Tuning a nanobody against ribosomal protein bS20

The target is small ribosomal subunit protein bS20 from an Acidobacteriota bacterium: MATHKSAIKQNRQDTKRRLANRRHKTRVRTAVRATRAAIAAGDAEKAAGLMGPTISLLDRASKTSALHDNTVGRTKSRLQRAYNKLASK

The starting binder is a nanobody: QVQLVESGGGLVQPGGSLRLSCAASGFIMSYHLSSWVRQAPGEGFEWVSSIIADVVMYDGDSAKGRFTTSRDDAKNTLYLQMSNLQPEDTGVYYCATTLYSLRGGGRTSWGQGTQVTVSS

Folding the sequences together gives this model.
Amino acid sequence: MATHKSAIKQNRQDTKRRLANRRHKTRVRTAVRATRAAIAAGDAEKAAGLMGPTISLLDRASKTSALHDNTVGRTKSRLQRAYNKLASK
Amino acid sequence: QVQLVESGGGLVQPGGSLRLSCAASGFIMSYHLSSWVRQAPGEGFEWVSSIIADVVMYDGDSAKGRFTTSRDDAKNTLYLQMSNLQPEDTGVYYCATTLYSLRGGGRTSWGQGTQVTVSS
Repeated sequence: MATHKSAIKQNRQDTKRRLANRRHKTRVRTAVRATRAAIAAGDAEKAAGLMGPTISLLDRASKTSALHDNTVGRTKSRLQRAYNKLASK
Repeated sequence: QVQLVESGGGLVQPGGSLRLSCAASGFIMSYHLSSWVRQAPGEGFEWVSSIIADVVMYDGDSAKGRFTTSRDDAKNTLYLQMSNLQPEDTGVYYCATTLYSLRGGGRTSWGQGTQVTVSS
């Protein structure tokens, strides 16, 4: 009885976690793409607006294990370097 | 000057729908993080959603997928489509935009809010 109810509860929690991680990965990919596009276009105002929120999404994805820490670190570093190059012009 | 003007609130029965609007002037809204924030009577602020460009950066768990945030760039207007409204959704809904500069730092501008009341 208790074992059966525990298994049902754990299955529901696992399903919610998988869906949340998948949504988070999609948001991260879309935000990173939009930020890279703004930088490549030389759109300094748009890039400035996107950087903060995008870094925040990446950090949350690392906390929720939606993305590995190494992936988050590389992506942040590449974005920051590209953004700094645009901002110094 | 940056201005945000909310509209579309009102009295609605449980299960009903509303679409809130936030008209922006003085800046290009799609370039900045824009949020819907609500405050129930006697409570603090609760972030409902945030969007920049075509990316929903945040949507709160309390809405349980009942709210959709969108923007019409031609009108420089942010929308919140609310469905299946419940009494606990009652509150003042604010539009807020955080404007970042290349030097960093964000400044948040708020609209006046629009009242949403869900009651029998």

Numbering runs sequentially along each chain, not by an antibody scheme. Every structure and outcome here is computational: a prediction, not an assay, decides each verdict.

The nanobody lies across the target's helices. In CDR1, Y31 meets target D43, E45 and K46, and L33 rests on target P53. CDR2 covers target T30, A31, G49, L50, P53 and L57, and its D59 forms salt bridges with target R23 and R27. In CDR3, Y100 lies against target G49 and P53, and L102 against target A44, A48 and Y83. Each variant mutates the best binder so far, the parent sequence.

Problem. S34 in CDR1 makes no lasting target contact, and S101 in CDR3 grazes target A48 and Y83. Are S34T and S101N together predicted to help or harm binding?

Solution. They help, by prediction, and this variant becomes the parent sequence. Neither position gains a contact, and binder L102 loses packing against target A48 and Y83, so the contacts leave the improvement unexplained.

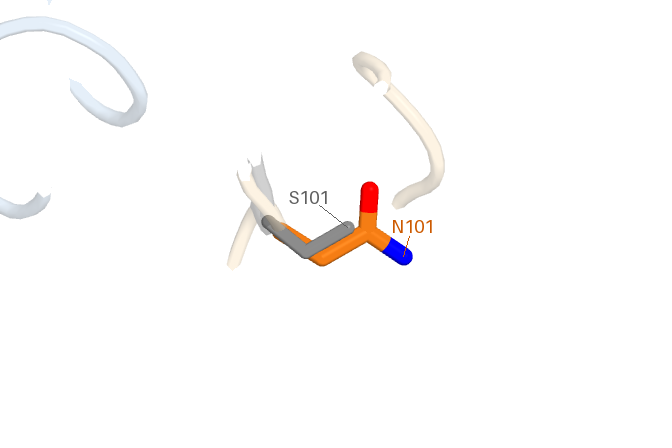
S101N, with no target residue near enough to draw; close-ups show old side chains gray, new ones orange and target residues blue. In every panel, a dashed line is a polar contact in that particular model; the description keeps to bonds found in a majority of the models.

Problem. Binder Y31 hydrogen-bonds to target D43, Y100 lies on target G49 and P53, and L102 touches target A44 and Y83. Is Y31F with Y100F and L102F expected to enhance or reduce affinity?

Solution. It is expected to reduce it sharply, and no reliable pose emerges. Both tyrosines lose their hydroxyls while position 102 grows bulkier. The missing bond to D43 is one possible cause.

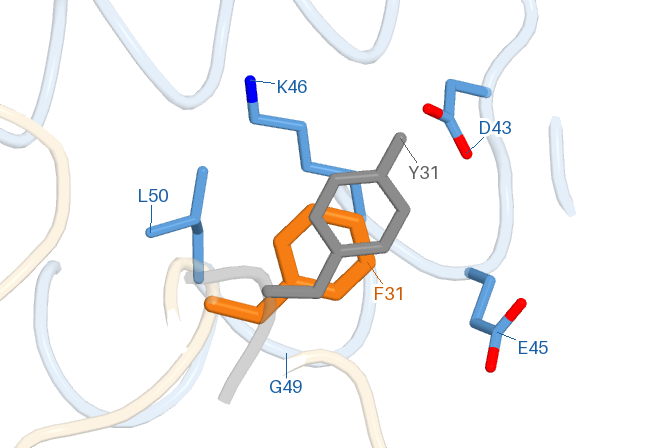
Y31F beside target D43, E45, K46, G49 and L50.

Problem. Binder Y31 also leans on target E45 and K46, L33 on target P53, and L102 on target A44. Would Y31S, L33T and L102N help or hurt the predicted interaction?

Solution. They hurt badly, leaving the binder's placement uncertain. Small polar side chains probably cannot replace the lost aromatic and hydrophobic surface, though no single mutation can be blamed.

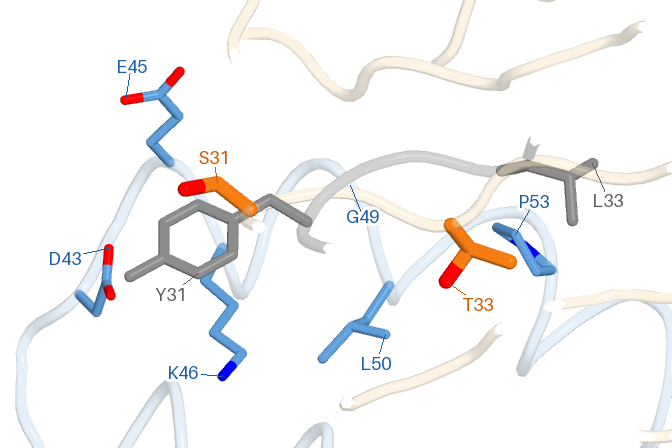
Y31S and L33T with target D43, E45, K46 and P53.

Problem. Y58 in CDR2 has no consistent target contact. Would the Y58D variant be predicted to bind better or worse than the parent sequence?

Solution. Better, and Y58D is carried forward. The aspartate just reaches target R27, while binder I52 loses packing on target G49 and binder M57 on target P53. A negative charge plausibly suits this arginine-rich patch.

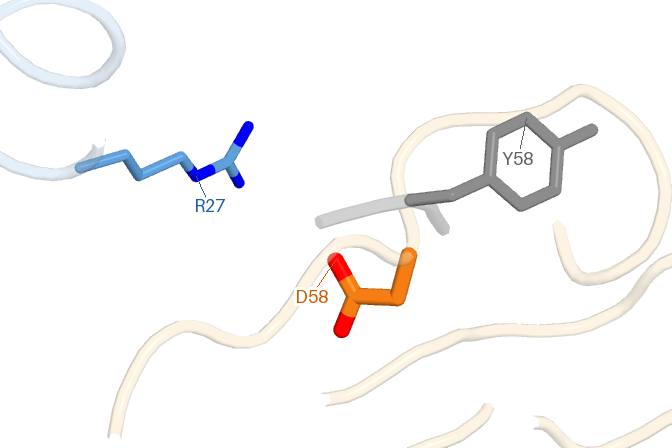
Y58D near target R27, with the old binder laid onto the new pose.

Problem. I28 in CDR1 and T98 in CDR3 make no regular target contact, while binder N101 brushes target A48 and Y83. Which way does predicted affinity move with I28T, T98M and N101T?

Solution. It stays about level, and the parent sequence stands. T28 grazes target E45, and binder L102 gains packing on target A48, Y83 and A87. Binder V55, M57 and Y100 each lose some packing, perhaps cancelling the gain.

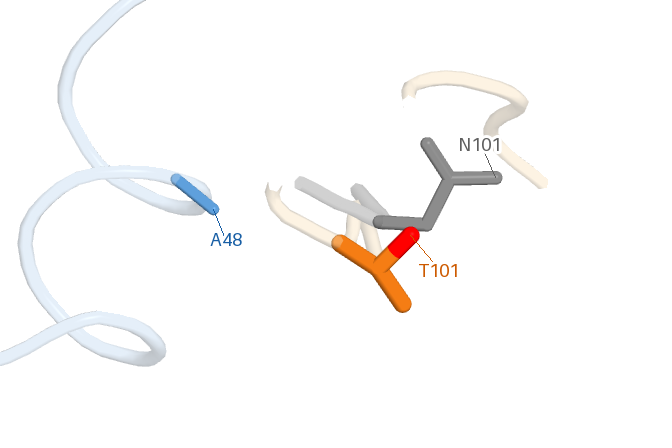
N101T beside target A48.

Problem. Binder Y100 covers target G49 and P53, T98 has no stable contact, and N101 is marginal. Should we expect a variant with T98M, Y100S and N101T to bind worse than the parent sequence?

Solution. No, it is predicted to bind better, and all three mutations are kept. S100 only skims target A48, but binder L102 gains packing on target A48, Y83 and L86. Removing the ring may let CDR3 settle more closely. The previous variant shared two of these mutations, which points toward Y100S, but it also carried I28T, so the credit is uncertain.

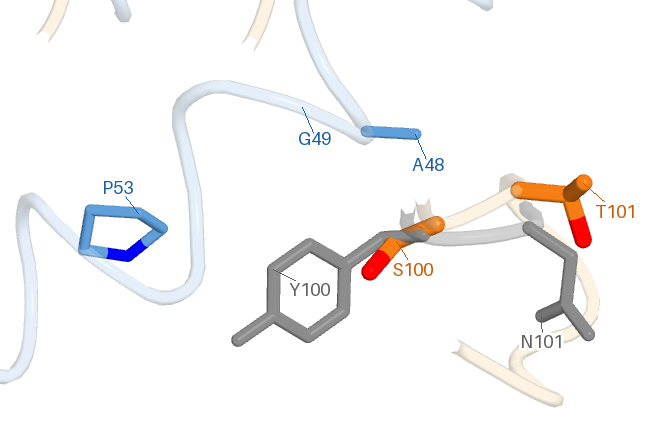
Y100S and N101T with target A48, G49 and P53.

Problem. Binder Y31 still bonds to target D43 and lies along target E45 and K46. Does Y31L help or harm predicted binding?

Solution. It harms it greatly, and the model finds no convincing pose. This mutation isolates position 31. Leucine is hydrophobic but has neither ring nor hydroxyl, and the site likely wants both.

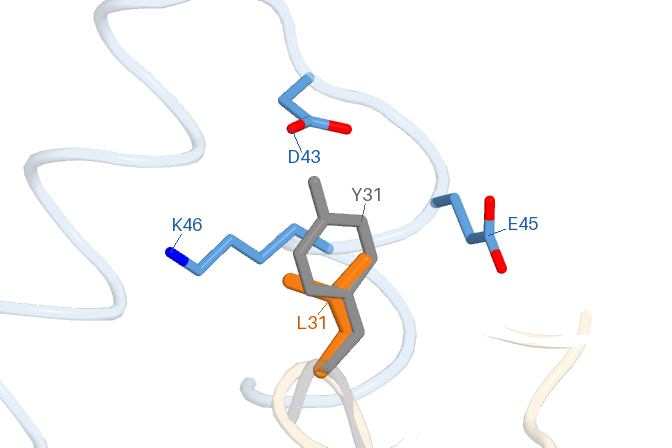
Y31L by target D43, E45 and K46, with the variant laid onto the earlier pose.

Problem. In CDR1, H32 grazes target E45 and G49 and L33 rests on target P53; in CDR2, D58 is near target R27. Are H32Y, L33I and D58A expected to be affinity-enhancing or affinity-reducing?

Solution. They are expected to be strongly reducing, with no dependable pose. Added bulk, altered branching against the proline or the lost charge could each be responsible.

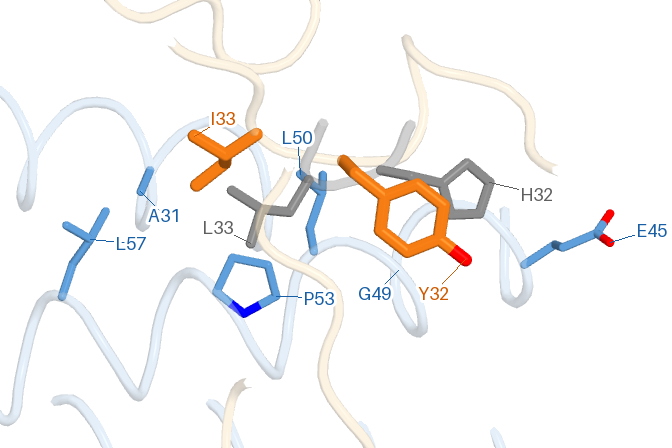
L33I and H32Y with target E45, G49, L50 and P53.

Problem. Binder H32 lightly touches target E45 and G49, T101 brushes target A48 and Y83, and R103 in CDR3 has no lasting contact. Would H32Y, T101G and R103Y help or hurt the modelled interaction?

Solution. They hurt severely, and the pose becomes uncertain. Glycine may loosen the loop beside binder L102, or the new rings may fit poorly.

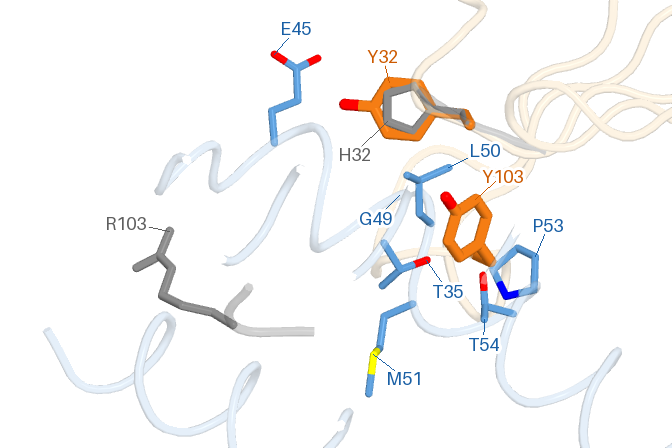
H32Y and R103Y with target E45, G49, P53 and neighbours, the variant laid onto the earlier pose.

Problem. I52 in CDR2 nestles against target L50 and P53, and binder S100 skims target A48. Would the I52Y, S100R variant be predicted to bind better or worse than the parent sequence?

Solution. Far worse, with no trustworthy placement. Both side chains grow considerably and may crowd the helix they face.

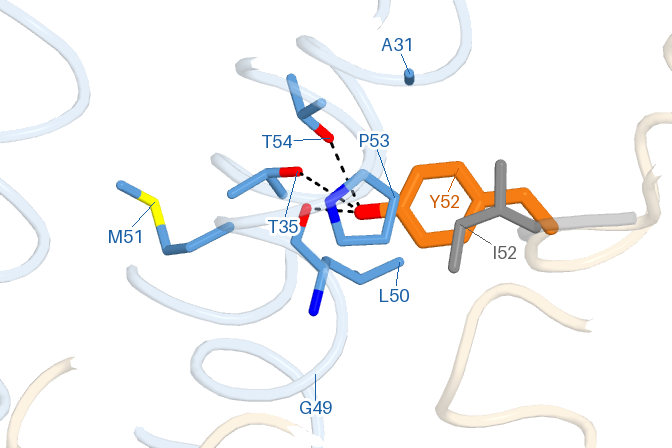
I52Y among target A31, G49, L50 and P53.

Problem. Binder L102 now sits among target A44, A48, Y83, L86 and A87. In which direction does L102I move predicted affinity?

Solution. Essentially nowhere, and leucine stays. Isoleucine touches the same residues, suggesting that this hydrophobic pocket accepts either shape at this size.

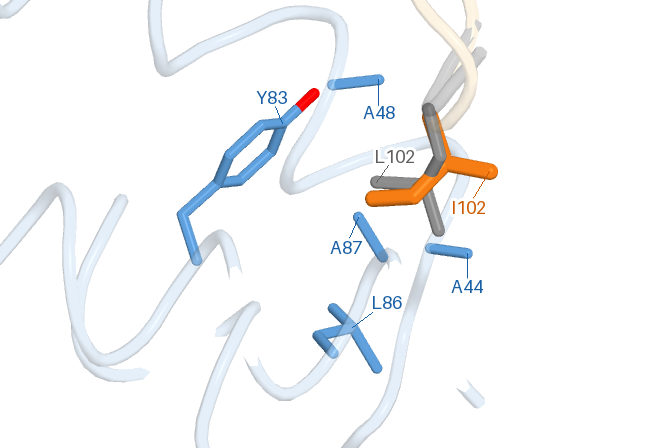
L102I among target A44, A48, Y83, L86 and A87.

Problem. Binder Y31 engages target D43, E45 and K46, and I52 meets target L50 and P53. Should a variant with Y31R and I52V be expected to bind worse than the parent sequence?

Solution. Yes, much worse by prediction, and without a credible pose. Arginine could in principle pair with the acidic residues, but it may mimic tyrosine's packing poorly, while valine offers less hydrophobic surface.

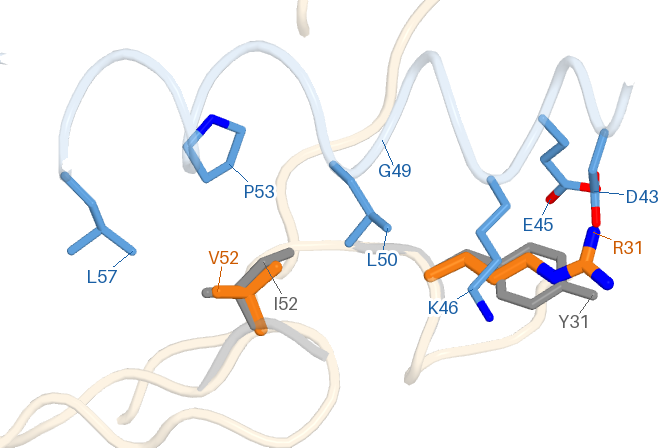
Y31R and I52V with target D43, E45, K46, L50 and P53, the variant laid onto the earlier pose.

Problem. In CDR2, V56 makes a backbone hydrogen bond with target R27, and M57 lies against target L57. Do V56T and M57K help or harm predicted binding?

Solution. They harm it heavily, and no clear pose remains. Lysine may be repelled by target R27 and R60, although V56T could contribute too.

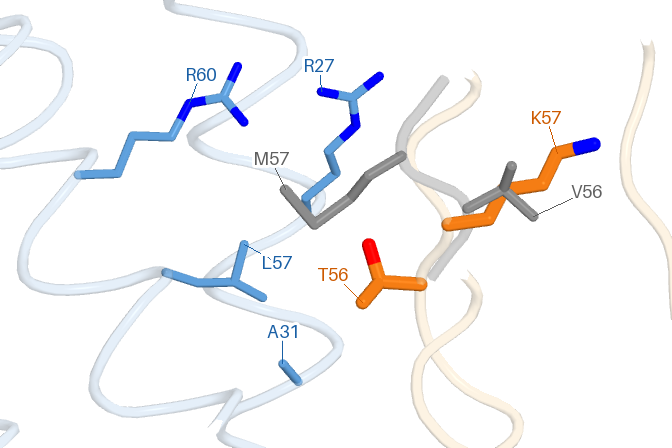
V56T and M57K with target R27, A31, L57 and R60, the variant laid onto the earlier pose.

Problem. Binder D59 now forms salt bridges with target R27 and R60, while S100 and T101 just reach target A48. Are D59Y, S100A and T101D expected to enhance or reduce affinity?

Solution. A large reduction is expected, and the placement is unreliable. Tyrosine cannot make those salt bridges, a likely cost, but the CDR3 mutations may share the blame.

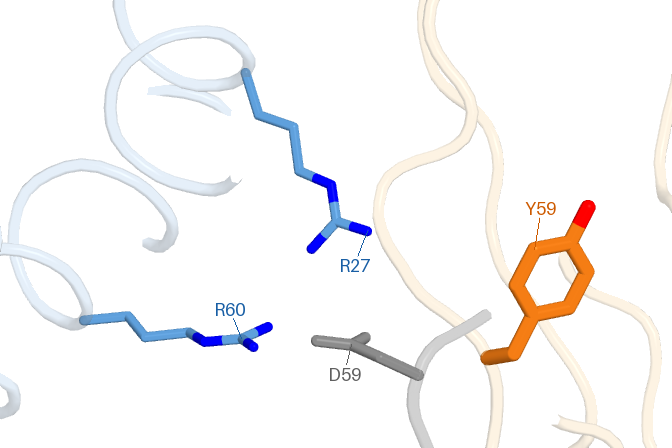
D59Y near target R27 and R60, with the variant laid onto the earlier pose.

Problem. F27 in CDR1 grazes target E45, and A53 in CDR2 grazes target A34 and L50. Would F27L and A53G help or hurt the predicted interaction?

Solution. They hurt greatly, leaving no well-defined pose. Such slight contacts do not explain this; the original residues may support the shapes of their loops.

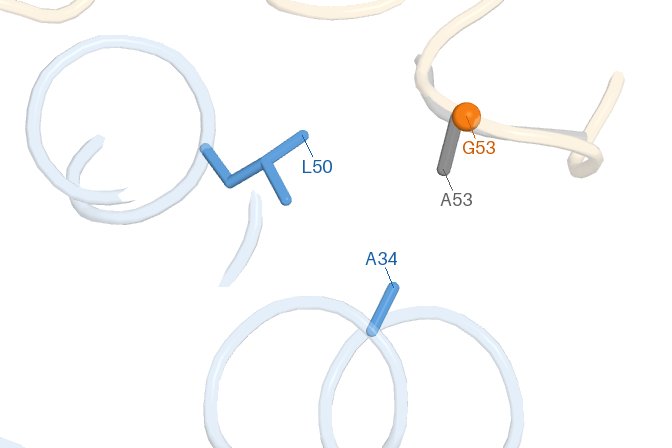
A53G by target A34 and L50, with the variant laid onto the earlier pose.

Problem. Binder D58 sits at the edge of target R27. Is the D58N variant predicted to bind better or worse than the parent sequence?

Solution. Worse. Asparagine has no persistent contact, and neighbouring binder D59 loses its salt bridge to R27. Since the size hardly changes, charge is the likely reason aspartate outperforms both asparagine and tyrosine here.

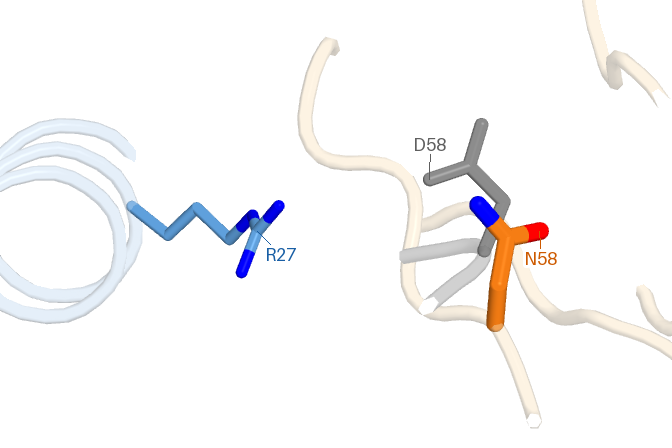
D58N near target R27.

Problem. Binder M57 rests against target L57. Which way does M57E shift predicted affinity?

Solution. It stays roughly put, so methionine remains. Glutamate packs against target R27 and forms salt bridges with R27 and R60, but binder V56 and D59 lose their bonds to R27. The new acid seems to trade existing interactions for its own.

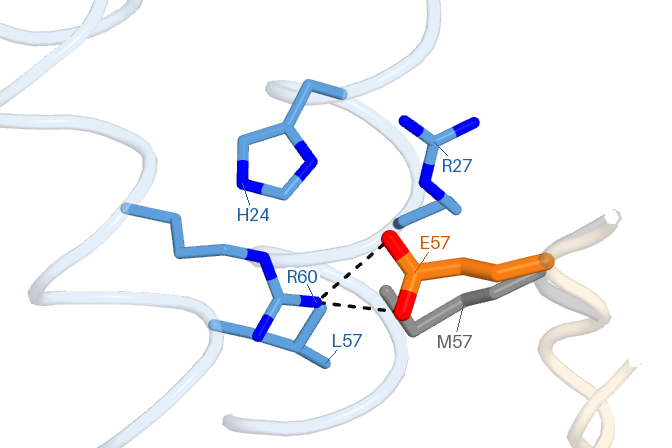
M57E with target H24, R27, L57 and R60.

Problem. Binder H32 brushes target E45 and G49, and V56 bonds through the backbone to target R27. Should we expect H32Y with V56Y to bind worse than the parent sequence?

Solution. Yes, far worse by prediction. Y32 hydrogen-bonds to E45 and packs against G49, Y56 keeps the backbone bond, and binder L102 loses packing on target L86. These changes hardly explain so large a drop. Every variant with H32Y fares badly, though it never appears alone.

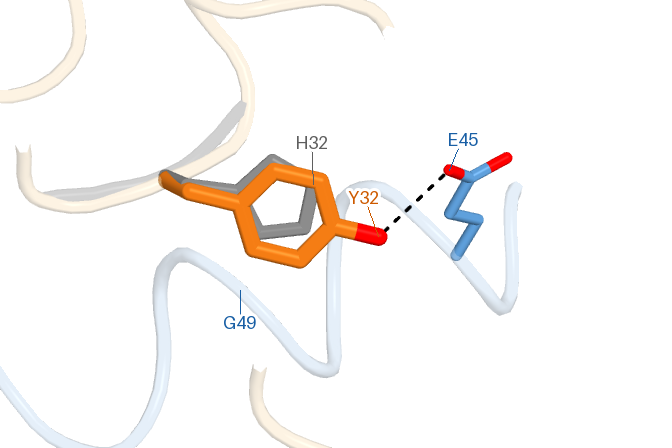
H32Y beside target E45 and G49.

The best design carries S34T, Y58D, T98M, Y100S and S101T. It is predicted to bind far better than the start, with moderate confidence in its interface: QVQLVESGGGLVQPGGSLRLSCAASGFIMSYHLTSWVRQAPGEGFEWVSSIIADVVMDDGDSAKGRFTTSRDDAKNTLYLQMSNLQPEDTGVYYCATMLSTLRGGGRTSWGQGTQVTVSS

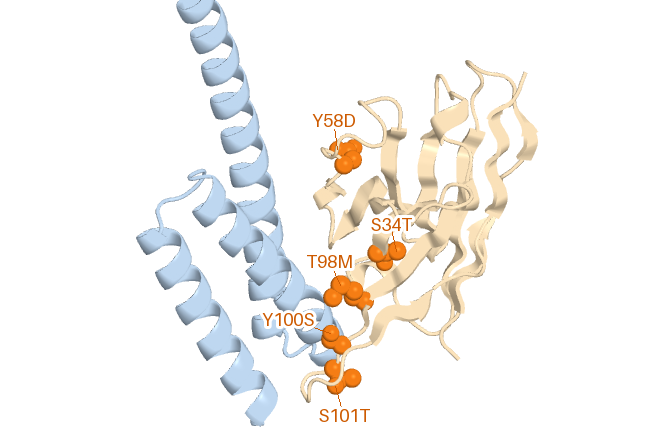
The final complex, with the target pale blue, the binder pale orange and side chains that differ from the start as orange spheres.

The predictions favor tyrosine at binder position 31, bonding to target D43 and lying along E45 and K46, and leucine or isoleucine at 102, filling the target's pocket around A48 and Y83. Between them, binder L33, I52 and V55 supply hydrophobic cover for target P53, L50, T30 and A31. Near target R27 and R60, they favor aspartates at binder 58 and 59, with methionine or glutamate at 57. A small residue at binder 100 accompanies fuller packing by L102.

They argue against replacing binder Y31 or neutralising D58. More tentatively, because these mutations come in groups, they discourage losing binder D59, placing lysine near the target's arginines, adding rings at binder 32, 52 or 56, and introducing glycine into the loops.